# Designing a minibinder against a Mucilaginibacter DUF1320 protein

The target was a DUF1320 domain-containing protein from Mucilaginibacter. Its site combined helices and loops, with hydrophobic residues lying among charged ones.

Target sequence: MAFISKDDLTSLMYEEDMDAITEGKDEEITGDTGAIAIGITEAKGYLNRFDTAVLFAREENERDPLLVETCKSLALYYLTKKCAPNQNVKDIRAAANDARIWLAKVQSGKLTPIGWPLKAAPEANTFFHVSSYPKRKNNI

Starting binder, 73 residues in three helices: SRKELKRFIKHNMEQLRASAGLSDEDMEKIRKILEKEANKVLEDGNEHEINRVSYKIARFVMRVMIELDDKNQ

Initially, binder helix 1 lay against target D64, P65, L66, P113 and I114, while helix 3 ran from target T10 past E69, D98 and W102 to K105 and K110. All structures, and all judgments of whether a swap strengthened, weakened or preserved binding, were computed rather than measured. Swaps always refer to binder residues.

## 1. E4K and M62Y

Binder E4 in helix 1 grazed target N61, and M62 in helix 3 rested on target T70 and W102. Predicted binding was weaker after the swaps, so the start remained the running best. No reliable pose emerged. Tyrosine may have been too bulky, but the charge reversal could also have contributed.

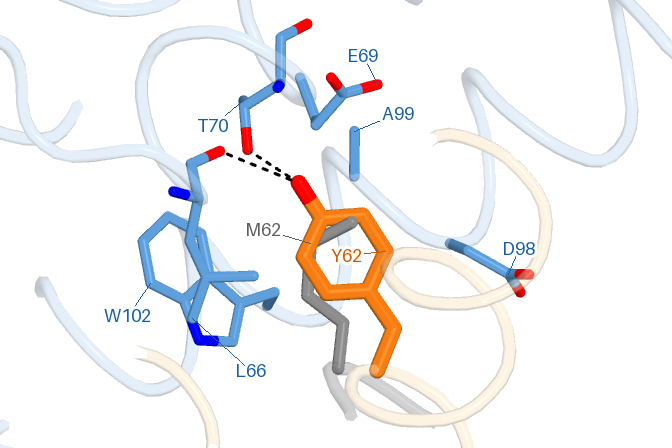
M62Y near target T70 and W102, with the old side chain gray, the new one orange and target residues blue. Only one of the repeated predictions is pictured each time, with dashes for its possible hydrogen bonds; the discussion ignores those that don't recur across predictions.

## 2. H11Y and A58L

In helix 1, H11 touched target P65; in helix 3, A58 touched target E69. The modelled interface improved greatly, making this the running best. Y11 lay across target D64, P65 and L66, hydrogen-bonding to D64 and the L66 backbone, while L58 reached target P65, L66 and E69. The larger side chains probably enclosed this patch better, outweighing contacts lost by binder Q15, V61 and M65, though neither swap was tested alone.

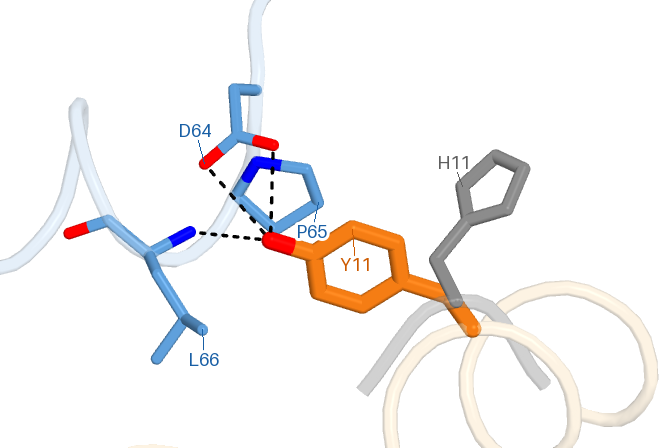
H11Y beside target D64, P65 and L66.

## 3. S19A

S19 in helix 1 only brushed target L111 and T112. Predicted binding was essentially unchanged, and the swap was not kept. Alanine still brushed target L111, suggesting that the hydroxyl contributed little in this design.

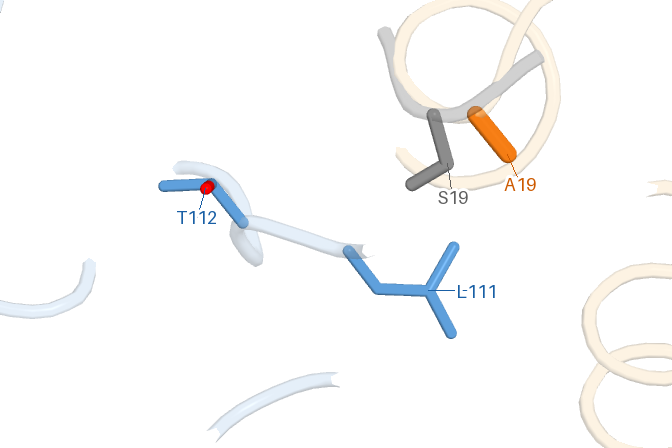
S19A beside target L111 and T112.

## 4. Y11H and M62L

This step replaced Y11, hydrogen-bonded to target D64 and L66, and M62, which lay against target D98 and W102. The modelled interface deteriorated sharply, and both swaps were dropped. The binder could not be placed reliably. Losing the tyrosine's bonds was a plausible cause, although branched leucine may also have fitted poorly.

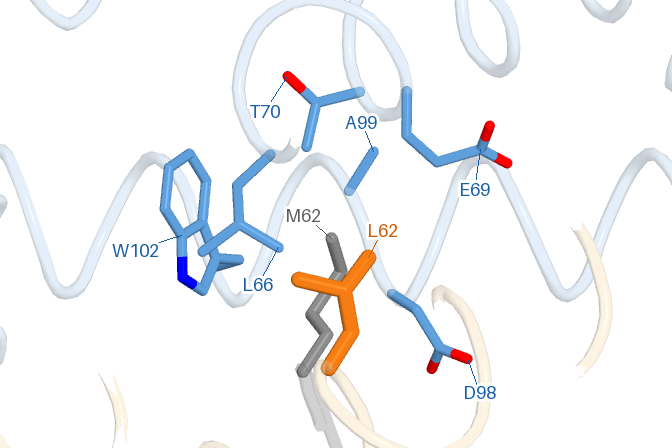
M62L among target residues including D98 and W102.

## 5. Y55H

Y55 in helix 3 sat against target L12 and E69. With histidine there, predicted binding was stronger, and the design became the running best. H55 kept both contacts and added a hydrogen bond to target E69. The smaller ring probably placed a donor within better reach of the carboxylate.

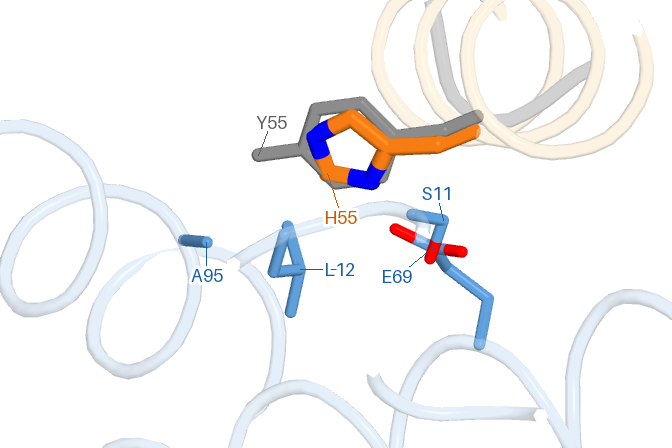
Y55H near target L12 and E69.

## 6. F8Y and E14K

Both positions lay in helix 1, where F8 grazed target P65 and E14 grazed target I114. The pair weakened predicted binding and was discarded. Y8 settled more closely on target P65, while K14 remained marginal, so the contacts did not explain the loss.

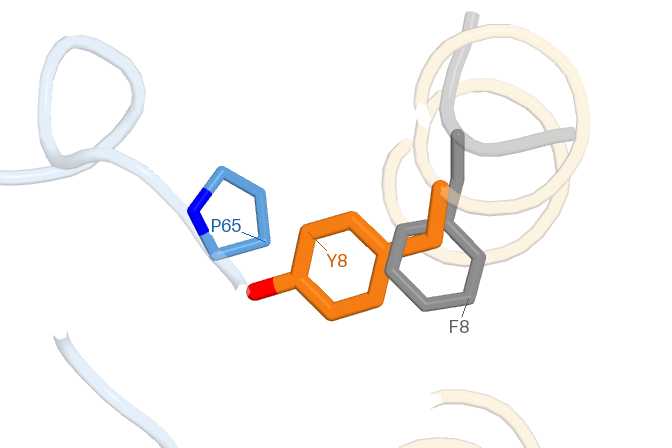
F8Y beside target P65.

## 7. H48R and R52M

In helix 3, H48 touched target T10 and Y14 and hydrogen-bonded to the T10 backbone, while R52 skimmed target S11 and Y14. The modelled interface held level, leaving the running best in place. R48 preserved the backbone bond and the contact with target Y14, and M52 leaned on target S11. This end of the site appeared tolerant.

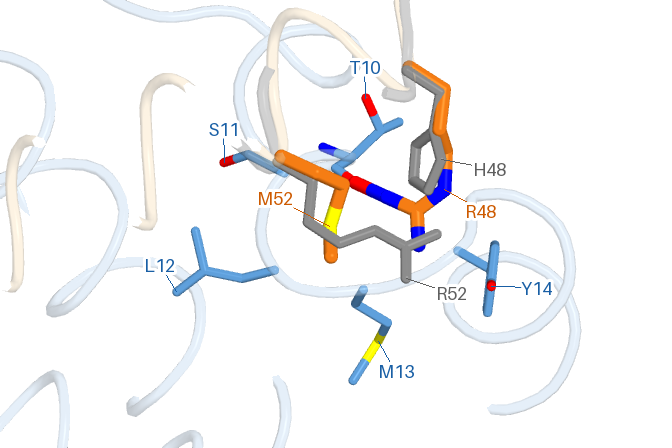
H48R and R52M near target T10, S11 and Y14.

## 8. Y11E and D70E

Y11 covered target D64, P65 and L66, and D70 in helix 3 formed a salt bridge with target K105. Predicted binding became much weaker, and neither swap survived. There was no dependable pose to inspect. Glutamate at position 11 was the likelier cause, since it removed the ring and would put a negative charge near target D64.

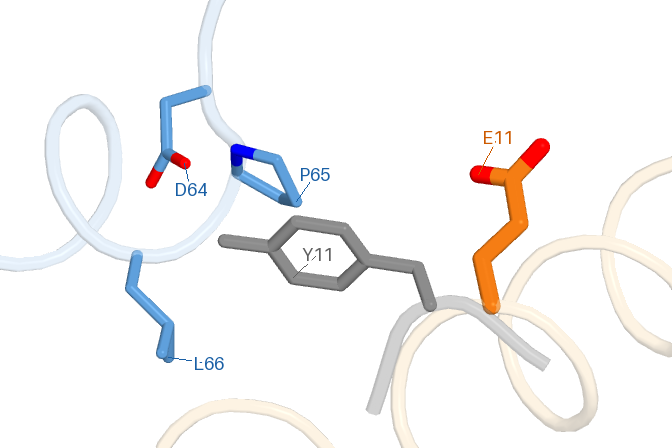
Y11E beside target D64, P65 and L66.

## 9. S19A and R52M

S19 lightly touched target L111, as R52 did target S11 and Y14. Combining these earlier swaps made no appreciable difference to predicted binding, and they were set aside. A19 stayed peripheral and M52 again rested on target S11, a contact apparently worth little.

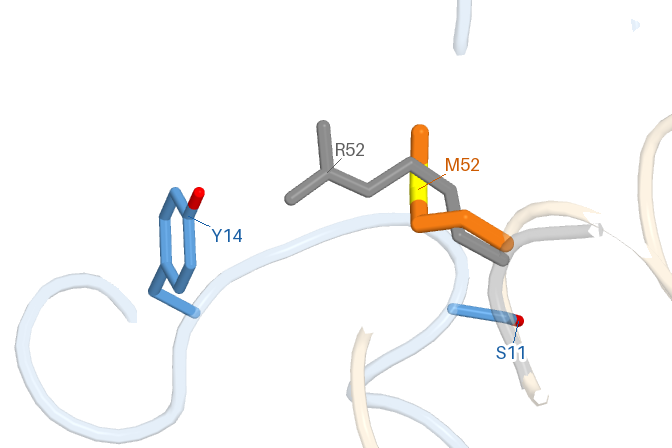
R52M beside target S11 and Y14.

## 10. A18Y and D69V

A18 in helix 1 contacted target I114. D69 in helix 3 lay against target K105 and K110, forming a salt bridge with K105. The modelled interface improved, and both swaps entered the running best.

Y18 stayed on target I114. V69 gave up the salt bridge but kept both lysine contacts and reached target L111, while binder S19 gained a hydrogen bond to the target T112 backbone. Valine may have suited the leucine and the lysines' hydrocarbon stems, and tyrosine may have covered the isoleucine better; their shares were not separated.

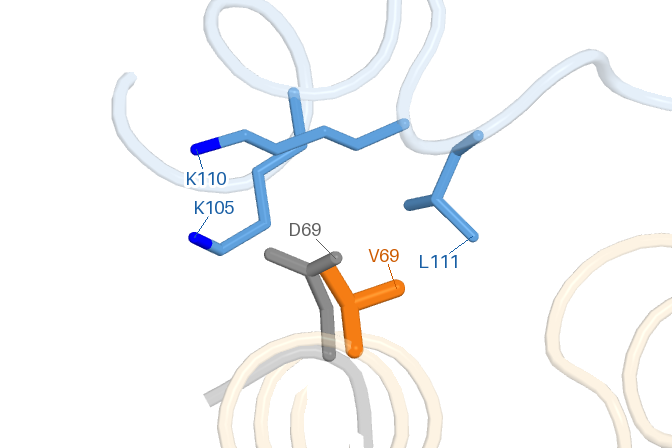
D69V beside target K105, K110 and L111.

## 11. F8L and G21V

F8 skimmed target P65, whereas G21, in the loop after helix 1, had no lasting target contact. Weaker predicted binding ruled the pair out. L8 pressed against target P65 and V21 stayed free of the target, but binder R52 lost a hydrogen bond to target Y14. Valine may have strained a turn suited to glycine, or position 8 may have preferred phenylalanine.

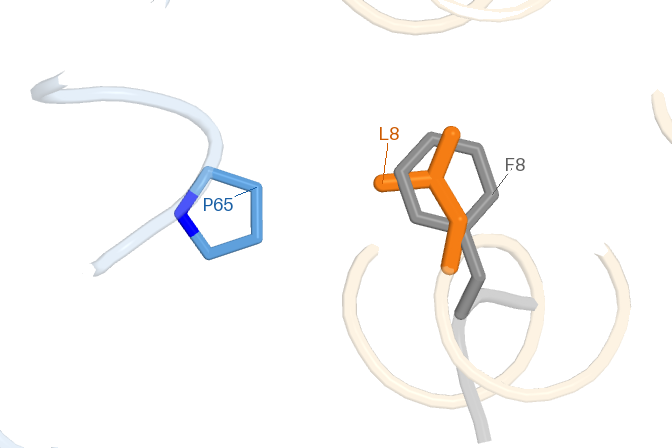
F8L beside target P65.

## 12. R59M and V61A

In helix 3, R59 touched target A95 and formed a salt bridge with target D98, while V61 grazed target L66. A large deterioration of the modelled interface followed, so the running best stood. M59 kept only the contact with target A95, A61 had no steady partner, and binder Y11 and R52 lost their hydrogen bonds to target L66 and Y14, respectively. Either the missing charge or reduced support from the smaller alanine could have been responsible.

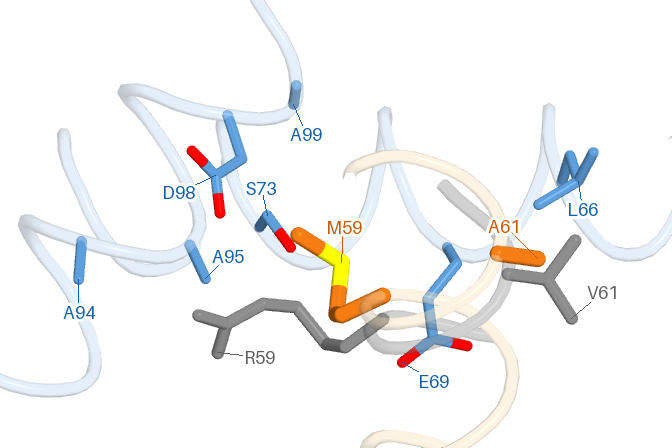
R59M and V61A near target L66, A95 and D98.

## 13. S54R

S54 in helix 3 made no persistent contact with the target. Predicted binding stayed about the same, and serine was retained. Arginine found no partner either, which probably explained its lack of effect.

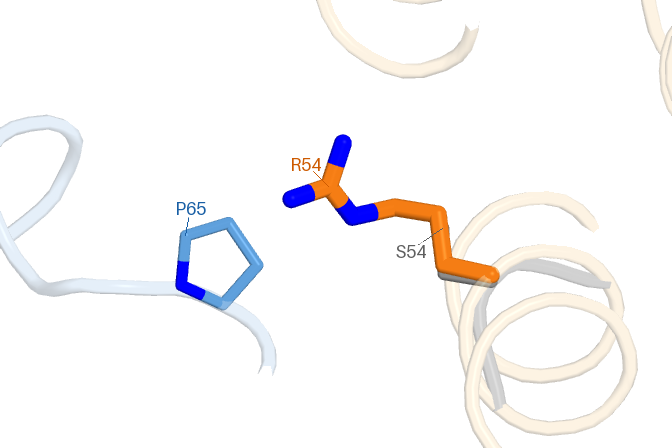
S54R with target P65.

## 14. S1G and E28R

Neither S1 at the binder's N terminus nor E28 in helix 2 engaged the target. The modelled interface was no better or worse, and the swaps were left behind. Both new residues remained out of contact. Binder R52 lost its hydrogen bond to target Y14, suggesting that this bond was dispensable.

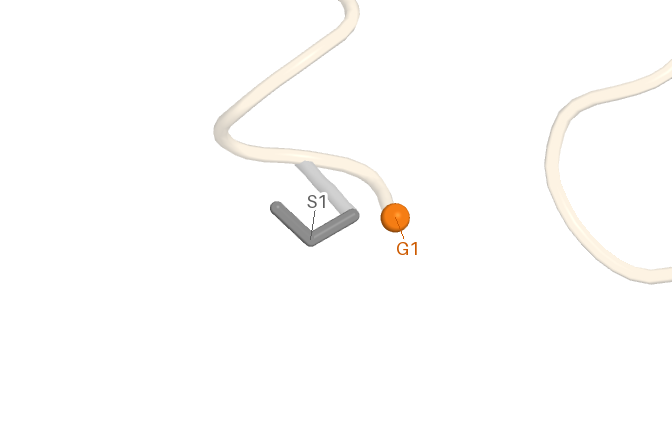
S1G, with no target residue near enough to draw.

## 15. E47K and S54R

E47 and S54, both in helix 3, lacked steady target partners. This step left predicted binding roughly where it was and was not adopted. K47 brushed target D7, probably too lightly for the opposite charges to matter, and R54 again made no lasting contact.

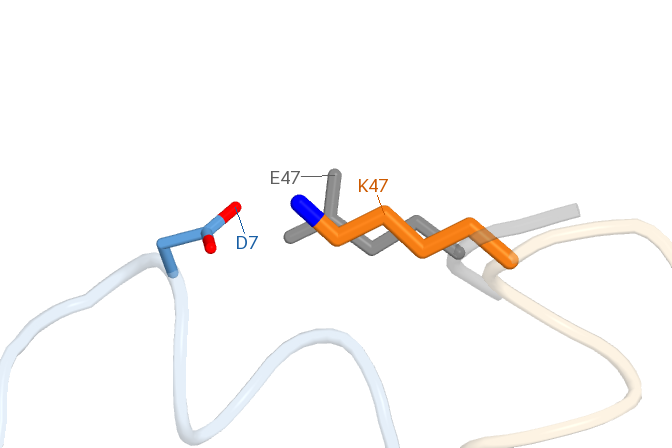
E47K near target D7.

## 16. Q15V and E47Y

Q15 in helix 1 nestled against target L66, P113 and I114 and hydrogen-bonded to the I114 backbone; binder E47 had no regular partner. Predicted binding was far weaker, and the swaps were rejected. The binder shifted, V15 only grazed target P65, and Y11 lost its packing against target D64 and L66 and its backbone bond. Since Y47 remained unengaged, the likelier cause was valine's lack of glutamine's reach and amide group.

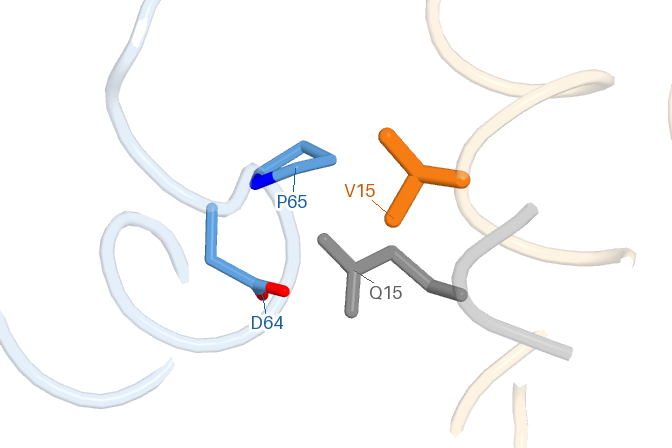
Q15V near target D64 and P65, with the old binder overlaid on the new pose.

## 17. F60H

F60 in helix 3 had no stable contact with the target. The modelled interface deteriorated severely, so phenylalanine stayed. H60 did not engage the target either, but the pose moved and binder Y11 lost its hold on target L66. Phenylalanine may have supported the binder's own core, where a more polar ring could disturb the helices.

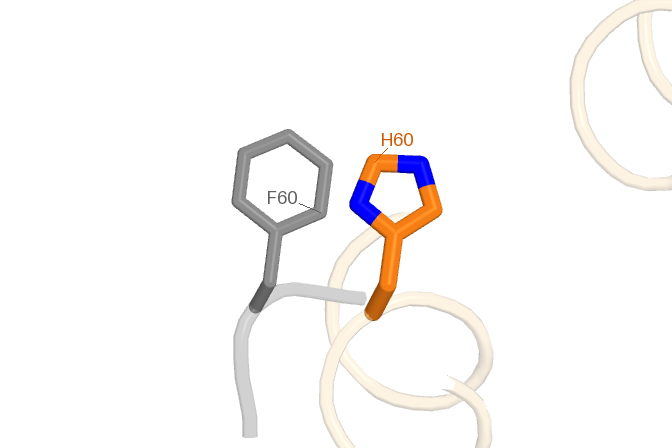
F60H, with no target residue near enough to draw.

## 18. N51Q and R59L

N51 in helix 3 rested on target S11, and R59 met target A95 and paired with target D98. Little changed in predicted binding, and the running best was kept. Q51 still touched target S11, while L59 lost the salt bridge and merely skimmed target E69, S73 and A95. The bridge thus seemed expendable, which pointed toward V61A in step 12 without proving it responsible.

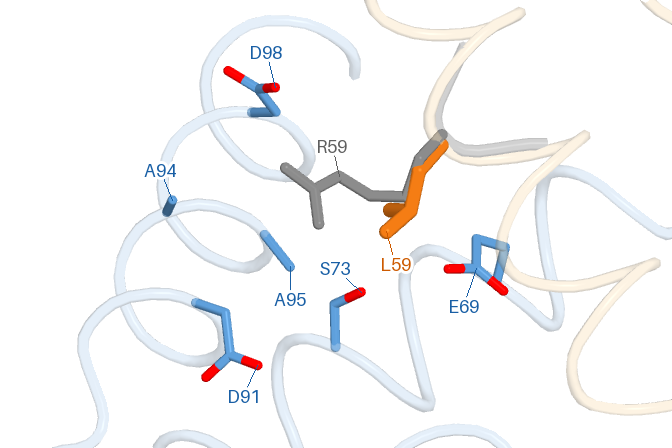
R59L near target E69, S73, A95 and D98.

## 19. E14K and Y18V

In helix 1, E14 now formed a salt bridge with target R136, and Y18 lay on target I114. The swaps gave weaker predicted binding and were not carried forward. Both new residues touched target I114, but the salt bridge disappeared, as did the bond from binder S19 to the target T112 backbone. Lysine near an arginine may have been unfavorable, consistent with step 6, though the smaller valine could also have mattered.

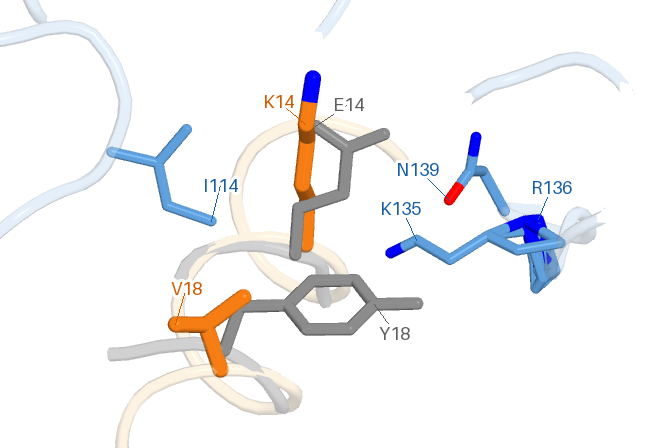
Y18V and E14K near target I114 and R136.

## The final design and what the target wants

The overall best came from step 10 and carried H11Y, A18Y, Y55H, A58L and D69V. Its predicted binding was far stronger than that of the start, and its interface was modelled with confidence.

Final sequence: SRKELKRFIKYNMEQLRYSAGLSDEDMEKIRKILEKEANKVLEDGNEHEINRVSHKILRFVMRVMIELVDKNQ

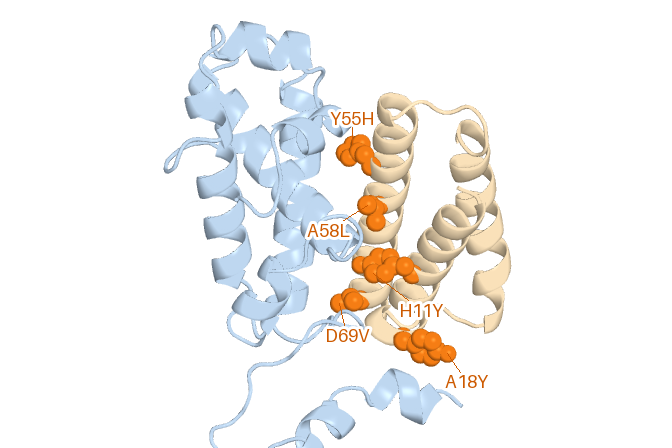
The final complex, with the target pale blue, the binder pale orange and side chains that differ from the start as orange spheres.

The predictions favored enclosing target D64, P65 and L66 with a hydrogen-bonding tyrosine at binder position 11 and a leucine at 58, beside a glutamine at 15 that reached the target I114 backbone. Histidine at 55, bonded to target E69, was the only gain traced to a single swap. Tyrosine at 18 and valine at 69 were favored as a pair, against target I114 and L111. Hydrophobic binder residues M62, M65 and I66 covered target W102, while acidic E14 and D70 paired with target R136 and K105.

The predictions disfavored designs that replaced binder Y11, Q15 or M62, put lysine at 14, or altered F8, G21 or V61, although each of those changes came with a second swap. F60H was harmful alone, so a residue without target contacts was not necessarily free to change. The swaps tried at binder positions 1, 28, 48, 51, 52 and 54 were tolerated but offered no predicted gain.